Student: How does an antibody grip a surface where acidic side chains, which favor water, lie beside greasy helical patches? The target is a DUF7344 domain-containing protein from Natrialbaceae.

Target: MSNVPSESSKNGSDTVDTALEALSHVHRFQLLQSLCEEDPQEAVIASVTDSVERGRDVKSVQIELYHLHLPKLEEAGFIEWEREHDQVSKGPNFDTIEKLLERLSEGRNRELLFN

Starting Fv: VH: EVQLLESGGGLVQPGGSLRLSCAASGFDIRKSRGMWVRQAPGKGLEWVSGISAFGFRIVYADSVKGRFTISRDNSKNTLYLQMNSLRAEDTAVYYCAYLKKDEKTGRYQFIWGQGTMVTVSS VL: DIQMTQSPSTLSASVGDRVTITCRASQSVYSLLAWYQQKPGKAPKLLIYKASNLLSGVPSRFSGSGSGTEFTLTISSLQPDDFATYYCQQYGLPSTFGQGTKVEIK

The predicted pose of the binder on its target:
């Protein structure tokens, strides 16, 4: 028997929680951080910048980027993805990402996310 | 007015240290990629070190790893390059640069300082 | 660890000539490629970013093309002010510069 659904609301707390989840994966973090530096850009750039340093196969990182990460970020409104030209730009909810990145940079929190 | 001003260069003996500064005015360096680039007399440009937006990634050229440290002070809007164990081949003009959005056009560009000379000589 | 190779290293040309400079990367840099002009005693001046985006104030005779591993800077009709050294830069992190191309008067 199904219970009352307890799903989803859209308020400031949900947006921050969604942004923290978005930043919890290294390749999503890299892409979102790089959009603060230059917007728009080719999505694939985030997948190759640190892959060699982390010892991961570049091809497998690209598969995850295009099939998992970009759709996830697009659905959350953090990016806008123009597929024909592989262009990614800041989405309507990107300001939350930028504020979180700034807060994380002021402390040791980024080490907790990736180490 | 957007401007980068390098300082801290000079003459130093091999094995010595110098700290270069790059004071930015007219924009906030926190959200921008920064870099140090050097040019030995009569030679081409050589990238030395870079720092990503918010400082999450810092990278060095192999020729300076372990000897140079890039850092920044957001309260002073200033980028630094600490240079230790200096060698004759480190002699160069050192430039700082930032990737910054031009407010008028919405396009990105690298803003460069005028450079500061470092001479490593006995 | 990406090497950037420019060709030619030196180019002699006359006013009015079409000049082409090529930059080749040892692995794909996608579109993260900038072109600079440098005159003696001056800091480099950015001409083009993202392979083909001309900066405001740069003459339209300059153009950039390419992606991946092969890039071209073209000056459609060389002017006296264009005699300089040109550098490509892949501006990922880490970044690298090409060795430069000196454009000299013939």

Tutor: Every structure and outcome here is predicted, with no binding measured. Numbering runs sequentially along each chain; antibody residues are marked heavy or light, and the rest are the target's. Initially, heavy Lys31, Arg33 and Arg57 pair with carboxylates, heavy Phe54 and Phe56 lie against Leu101, and light Tyr30 covers Val44, Ile45 and Val48. Each candidate builds on the best so far, the parent sequence.

Student: Does the candidate with heavy R33Y, F56Y and R57S retain less affinity than the start?

Tutor: Yes, far less is predicted, with no reliable pose. Losing the arginines' salt bridges to Glu37, Asp50 and Glu53 is a plausible cause, though the substitutions come together.

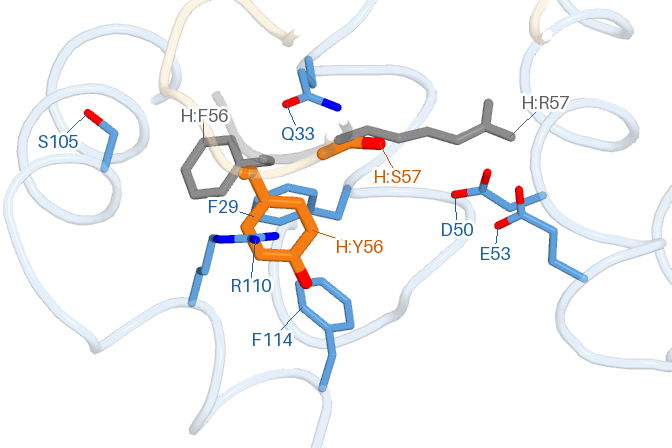
Heavy F56Y and R57S overlaid on the parent's pose near Phe29, Asp50 and Glu53, with old side chains gray, new ones orange and target residues blue. Here and below, any dashes link polar atoms that lie close in one sampled model; the discussion ignores those that don't recur across predictions.

Student: Does heavy A53Y with light L32I and Y91K improve binding?

Tutor: No, predicted binding worsens. Heavy Tyr53 hydrogen-bonds to Glu98, but heavy Lys31 loses its salt bridge there and heavy Phe54 leaves Cys36, suggesting crowding. Light Ile32 still meets Ile45, while light Lys91 finds no steady partner.

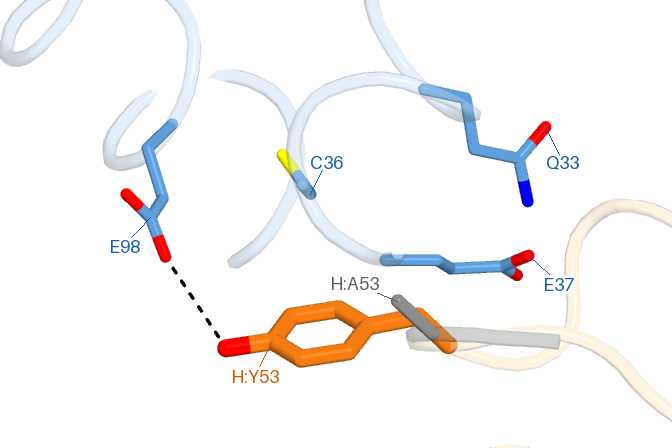
Heavy A53Y near Gln33, Cys36, Glu37 and Glu98.

Student: Should light S31R, Y49G and G92N keep, gain or lose binding?

Tutor: They are expected to gain, and this becomes the parent sequence. Light Arg31 replaces serine's hydrogen bonds to Glu42 with a salt bridge. Light Asn92 reaches Thr49 and Val52, where glycine had no steady contact, and light Gly49 gives up a glancing touch on Glu38. Either new attachment could contribute.

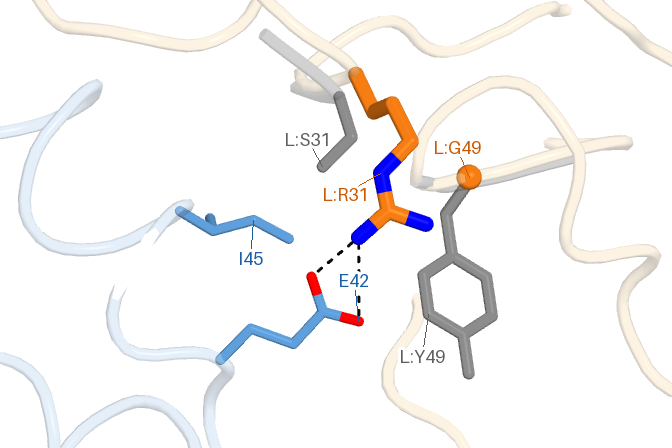
Light S31R and Y49G with Glu42 and Ile45, the earlier binder overlaid on the candidate's pose.

Student: Do heavy F56L and Y108W with light R31Y leave less affinity?

Tutor: Yes, the prediction is weaker. Light Tyr31 rests against Glu42 but cannot pair with its charge, and heavy Trp108 lacks tyrosine's hydrogen bond to the Asp39 backbone. Heavy Leu56 keeps most of phenylalanine's neighbors, so the polar losses may matter.

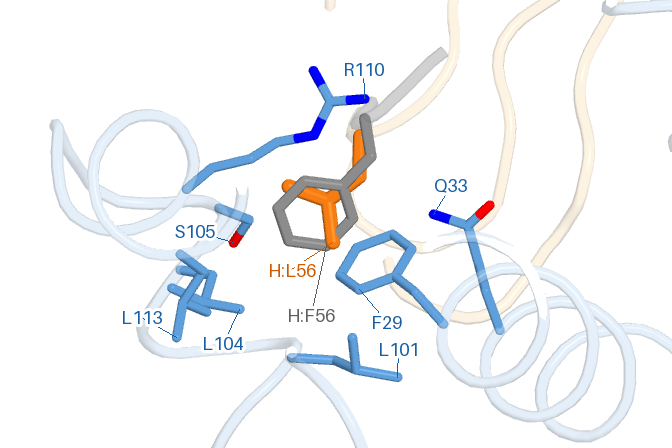
Heavy F56L among Phe29, Leu101, Leu104 and Arg110.

Student: Do heavy K31I and G55Q with light L93N improve binding?

Tutor: No, modelled binding is worse. Heavy Ile31 forfeits salt bridges to Glu98 and Glu102, light Asn93 loses leucine's hold on Glu53, and heavy Gln55 only grazes Ser105. Heavy Arg33 also loses its bridge to Glu37, so poorer charge pairing is a likely explanation.

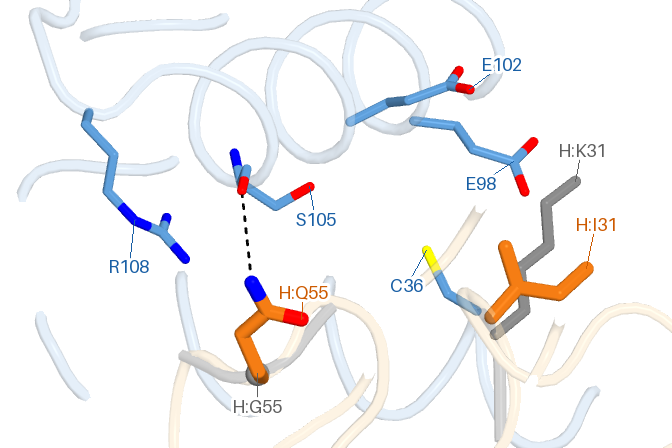
Heavy K31I and G55Q near Glu98, Glu102 and Ser105.

Student: Is heavy F56Y with light L32I expected to keep, gain or lose binding?

Tutor: Expected to keep it, so the parent sequence stays. Heavy Tyr56 preserves most ring contacts and hydrogen-bonds to the Leu101 and Ser105 backbones, while light Ile32 stays on Ile45. Losses elsewhere, including heavy Lys31's bridge to Glu98, may offset those additions.

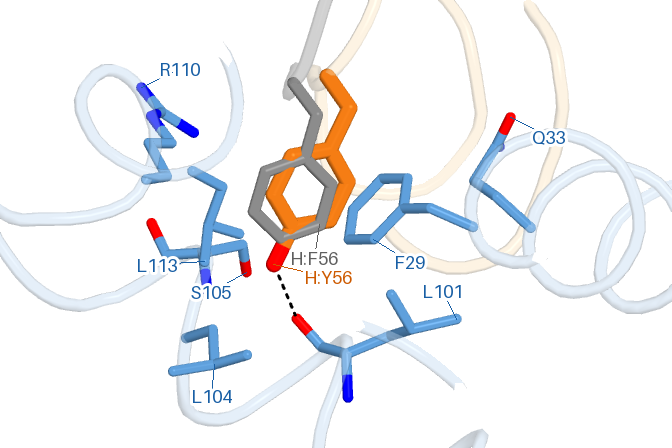
Heavy F56Y beside Phe29, Leu101 and Ser105.

Student: Does the heavy F56R and Y108E candidate retain less affinity?

Tutor: Yes, predicted affinity falls sharply, and its placement is uncertain. I infer two mismatches: arginine replaces a ring in a greasy patch beside positive Arg110, and glutamate replaces a ring beside acidic Glu38 and Asp39.

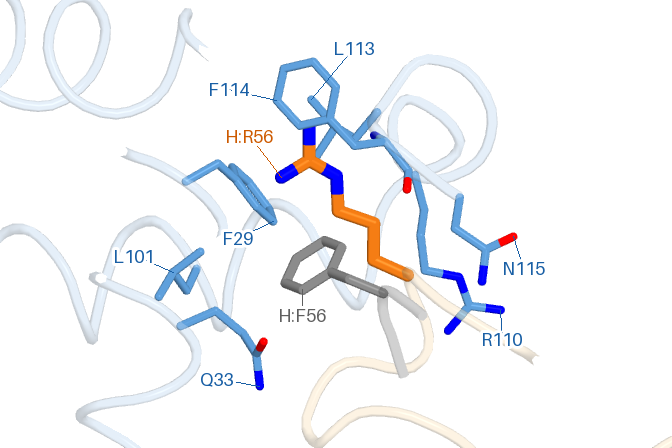
Heavy F56R overlaid on the parent's pose near Phe29, Leu101 and Arg110.

Student: Do heavy R57P and L99V improve binding?

Tutor: No, computed binding is far worse, without a dependable pose. Proline removes heavy Arg57's salt bridge to Glu53 and may distort CDR-H2. Heavy Leu99 only brushes Glu37 and Glu38, but replacing it could matter indirectly.

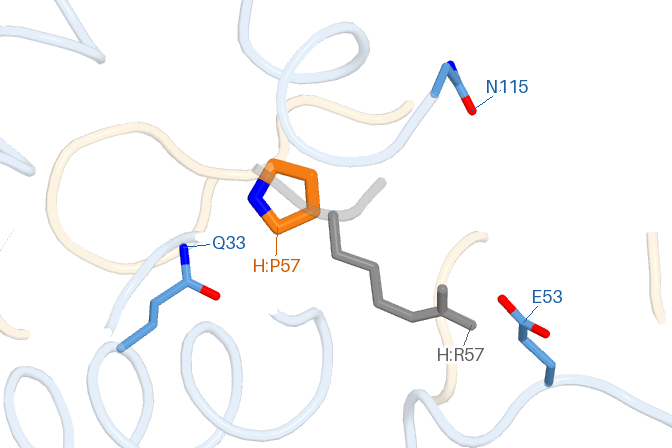
Heavy R57P with Gln33, Glu53 and Asn115.

Student: Should heavy Q109F with light Y30V keep, gain or lose binding?

Tutor: A gain is predicted, and both substitutions carry forward. Light Val30 keeps Ile45 and Val48 but drops Val44, and heavy position 109 has no steady contact before or after. The contacts don't explain this gain.

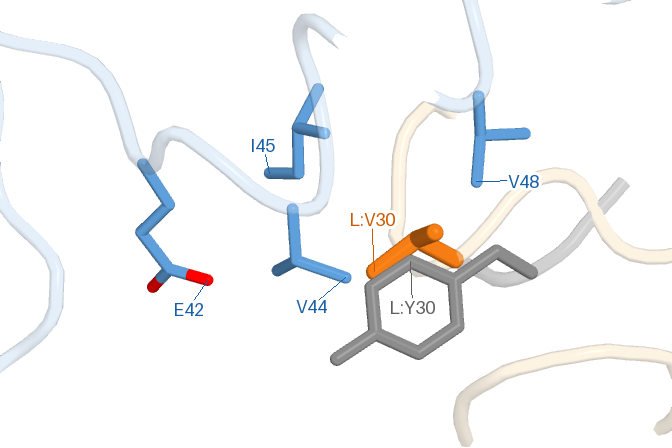
Light Y30V beside Val44, Ile45 and Val48.

Student: Does heavy G55D with light L32V leave less affinity?

Tutor: No, about the same is predicted, and the parent sequence stands. Heavy Asp55 gains a salt bridge to Arg110, and light Val32 still meets Ile45. Heavy Arg33 and Arg57 each lose a bond to Glu53, perhaps cancelling any benefit.

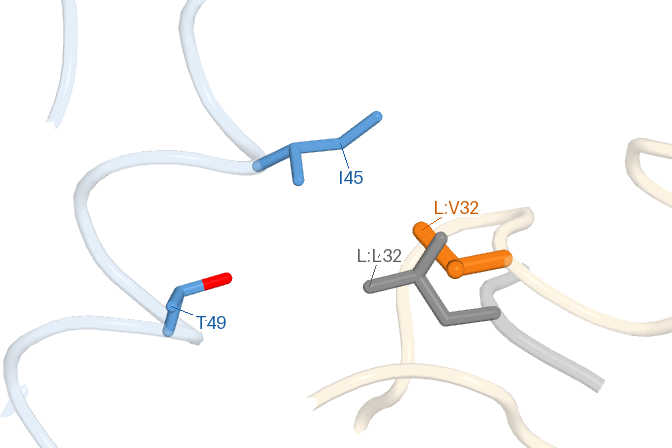
Light L32V near Ile45 and Thr49.

Student: Do heavy A53W and R57F improve binding?

Tutor: No, predicted binding is much worse, and no trustworthy pose emerges. Tryptophan may be too bulky where alanine fits against Glu37, and phenylalanine cannot reproduce arginine's salt bridge to Glu53.

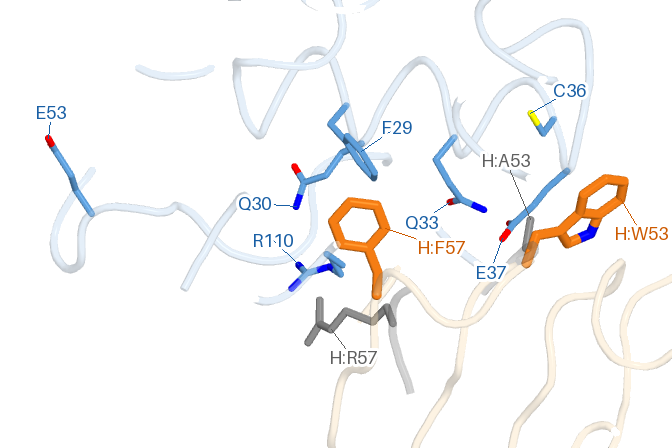
Heavy A53W and R57F near Gln33, Glu37 and Glu53.

Student: Should heavy G55D with light L32V and P94A keep, gain or lose binding?

Tutor: It is expected to gain, and becomes the parent sequence. Heavy Asp55 now only grazes Arg110, light Val32 loosens from Ile45, and light Lys50 settles against Ile45. The first two substitutions were neutral together, which points to light P94A, at least in their company. Neither proline nor alanine there contacts the target steadily, so the effect may come through loop shape.

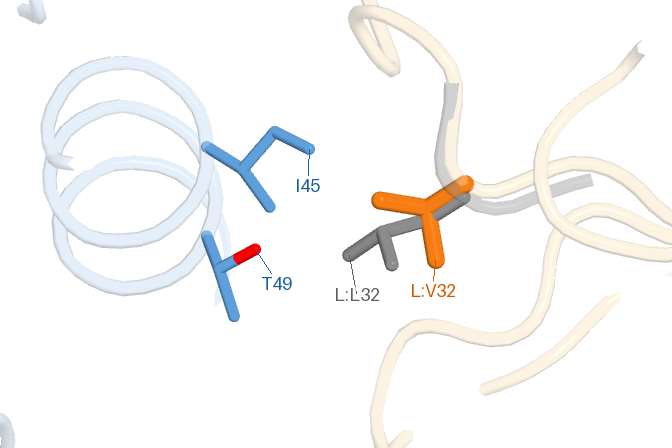
Light L32V with Ile45 and Thr49.

Student: Does the heavy F56Y and R57K candidate retain less affinity?

Tutor: Yes, less is predicted. Heavy Tyr56 again bonds to the Leu101 and Ser105 backbones. Heavy Lys57 forms a salt bridge to Glu53, but lacks arginine's packing and backbone hydrogen bond there. Since an earlier candidate tolerated the tyrosine, I suspect the lysine: charge alone may not suffice.

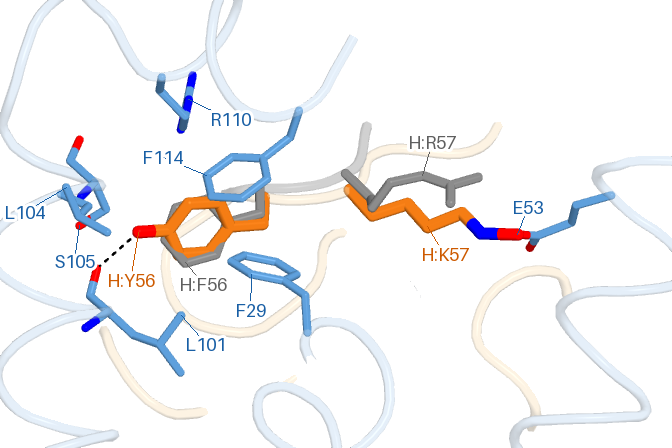
Heavy F56Y and R57K near Glu53, Leu101 and Ser105.

Student: Do heavy S52N, A53Q and F54Y improve binding?

Tutor: No, modelled binding is far worse, and the pose shifts. Heavy Asn52 only skims Gln33, heavy Gln53 hydrogen-bonds to Glu37, and heavy Tyr54 loses phenylalanine's contact with Leu101. Heavy Arg33 and Arg57 lose bonds to Glu53. Enlarging three adjacent residues may unseat the loop.

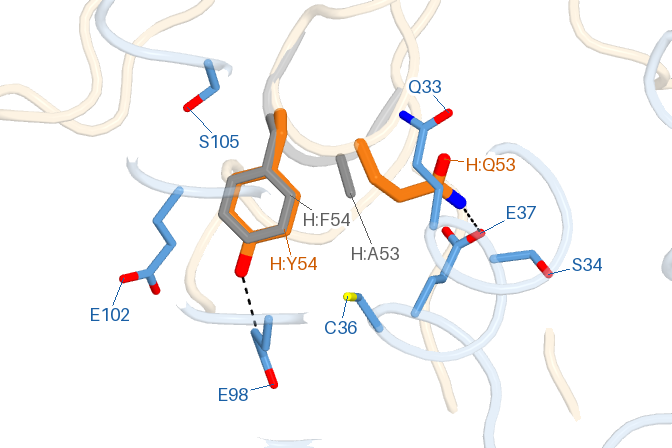
Heavy A53Q and F54Y near Cys36, Glu37 and Glu102.

Student: Which design is best overall?

Tutor: The one with heavy G55D and Q109F plus light Y30V, S31R, L32V, Y49G, G92N and P94A. It is predicted to bind far better than the start, with a confidently modelled interface.

Its sequence: VH: EVQLLESGGGLVQPGGSLRLSCAASGFDIRKSRGMWVRQAPGKGLEWVSGISAFDFRIVYADSVKGRFTISRDNSKNTLYLQMNSLRAEDTAVYYCAYLKKDEKTGRYFFIWGQGTMVTVSS VL: DIQMTQSPSTLSASVGDRVTITCRASQSVVRVLAWYQQKPGKAPKLLIGKASNLLSGVPSRFSGSGSGTEFTLTISSLQPDDFATYYCQQYNLASTFGQGTKVEIK

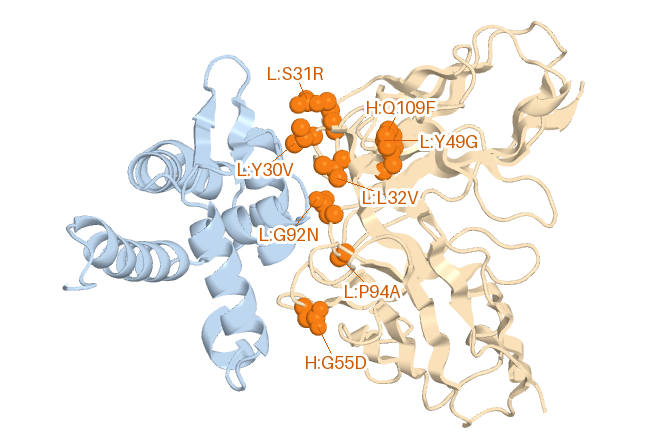
The final complex, with the target pale blue, the binder pale orange and substituted side chains as orange spheres.

Student: What does this target want from a binder?

Tutor: The predictions favor positive side chains facing its glutamates: heavy Arg30 at Glu102, heavy Lys31 at Glu98, heavy Arg33 at Glu37 and Glu53, light Arg31 at Glu42 and light Lys50 at Glu38. Heavy position 57 seems to prefer arginine specifically.

They also favor rings at heavy 54 and 56 over the patch around Leu101, heavy Tyr108 against Glu38, and a small residue at heavy 53. Light Val30 suffices against Ile45 and Val48, light Asn92 bonds to Thr49, and alanine appears preferable to proline at light 94.

Avoid removing the charge pairs, enlarging heavy 53, or putting like charges beside Arg110 and Glu38, bearing in mind that these warnings come from combined substitutions.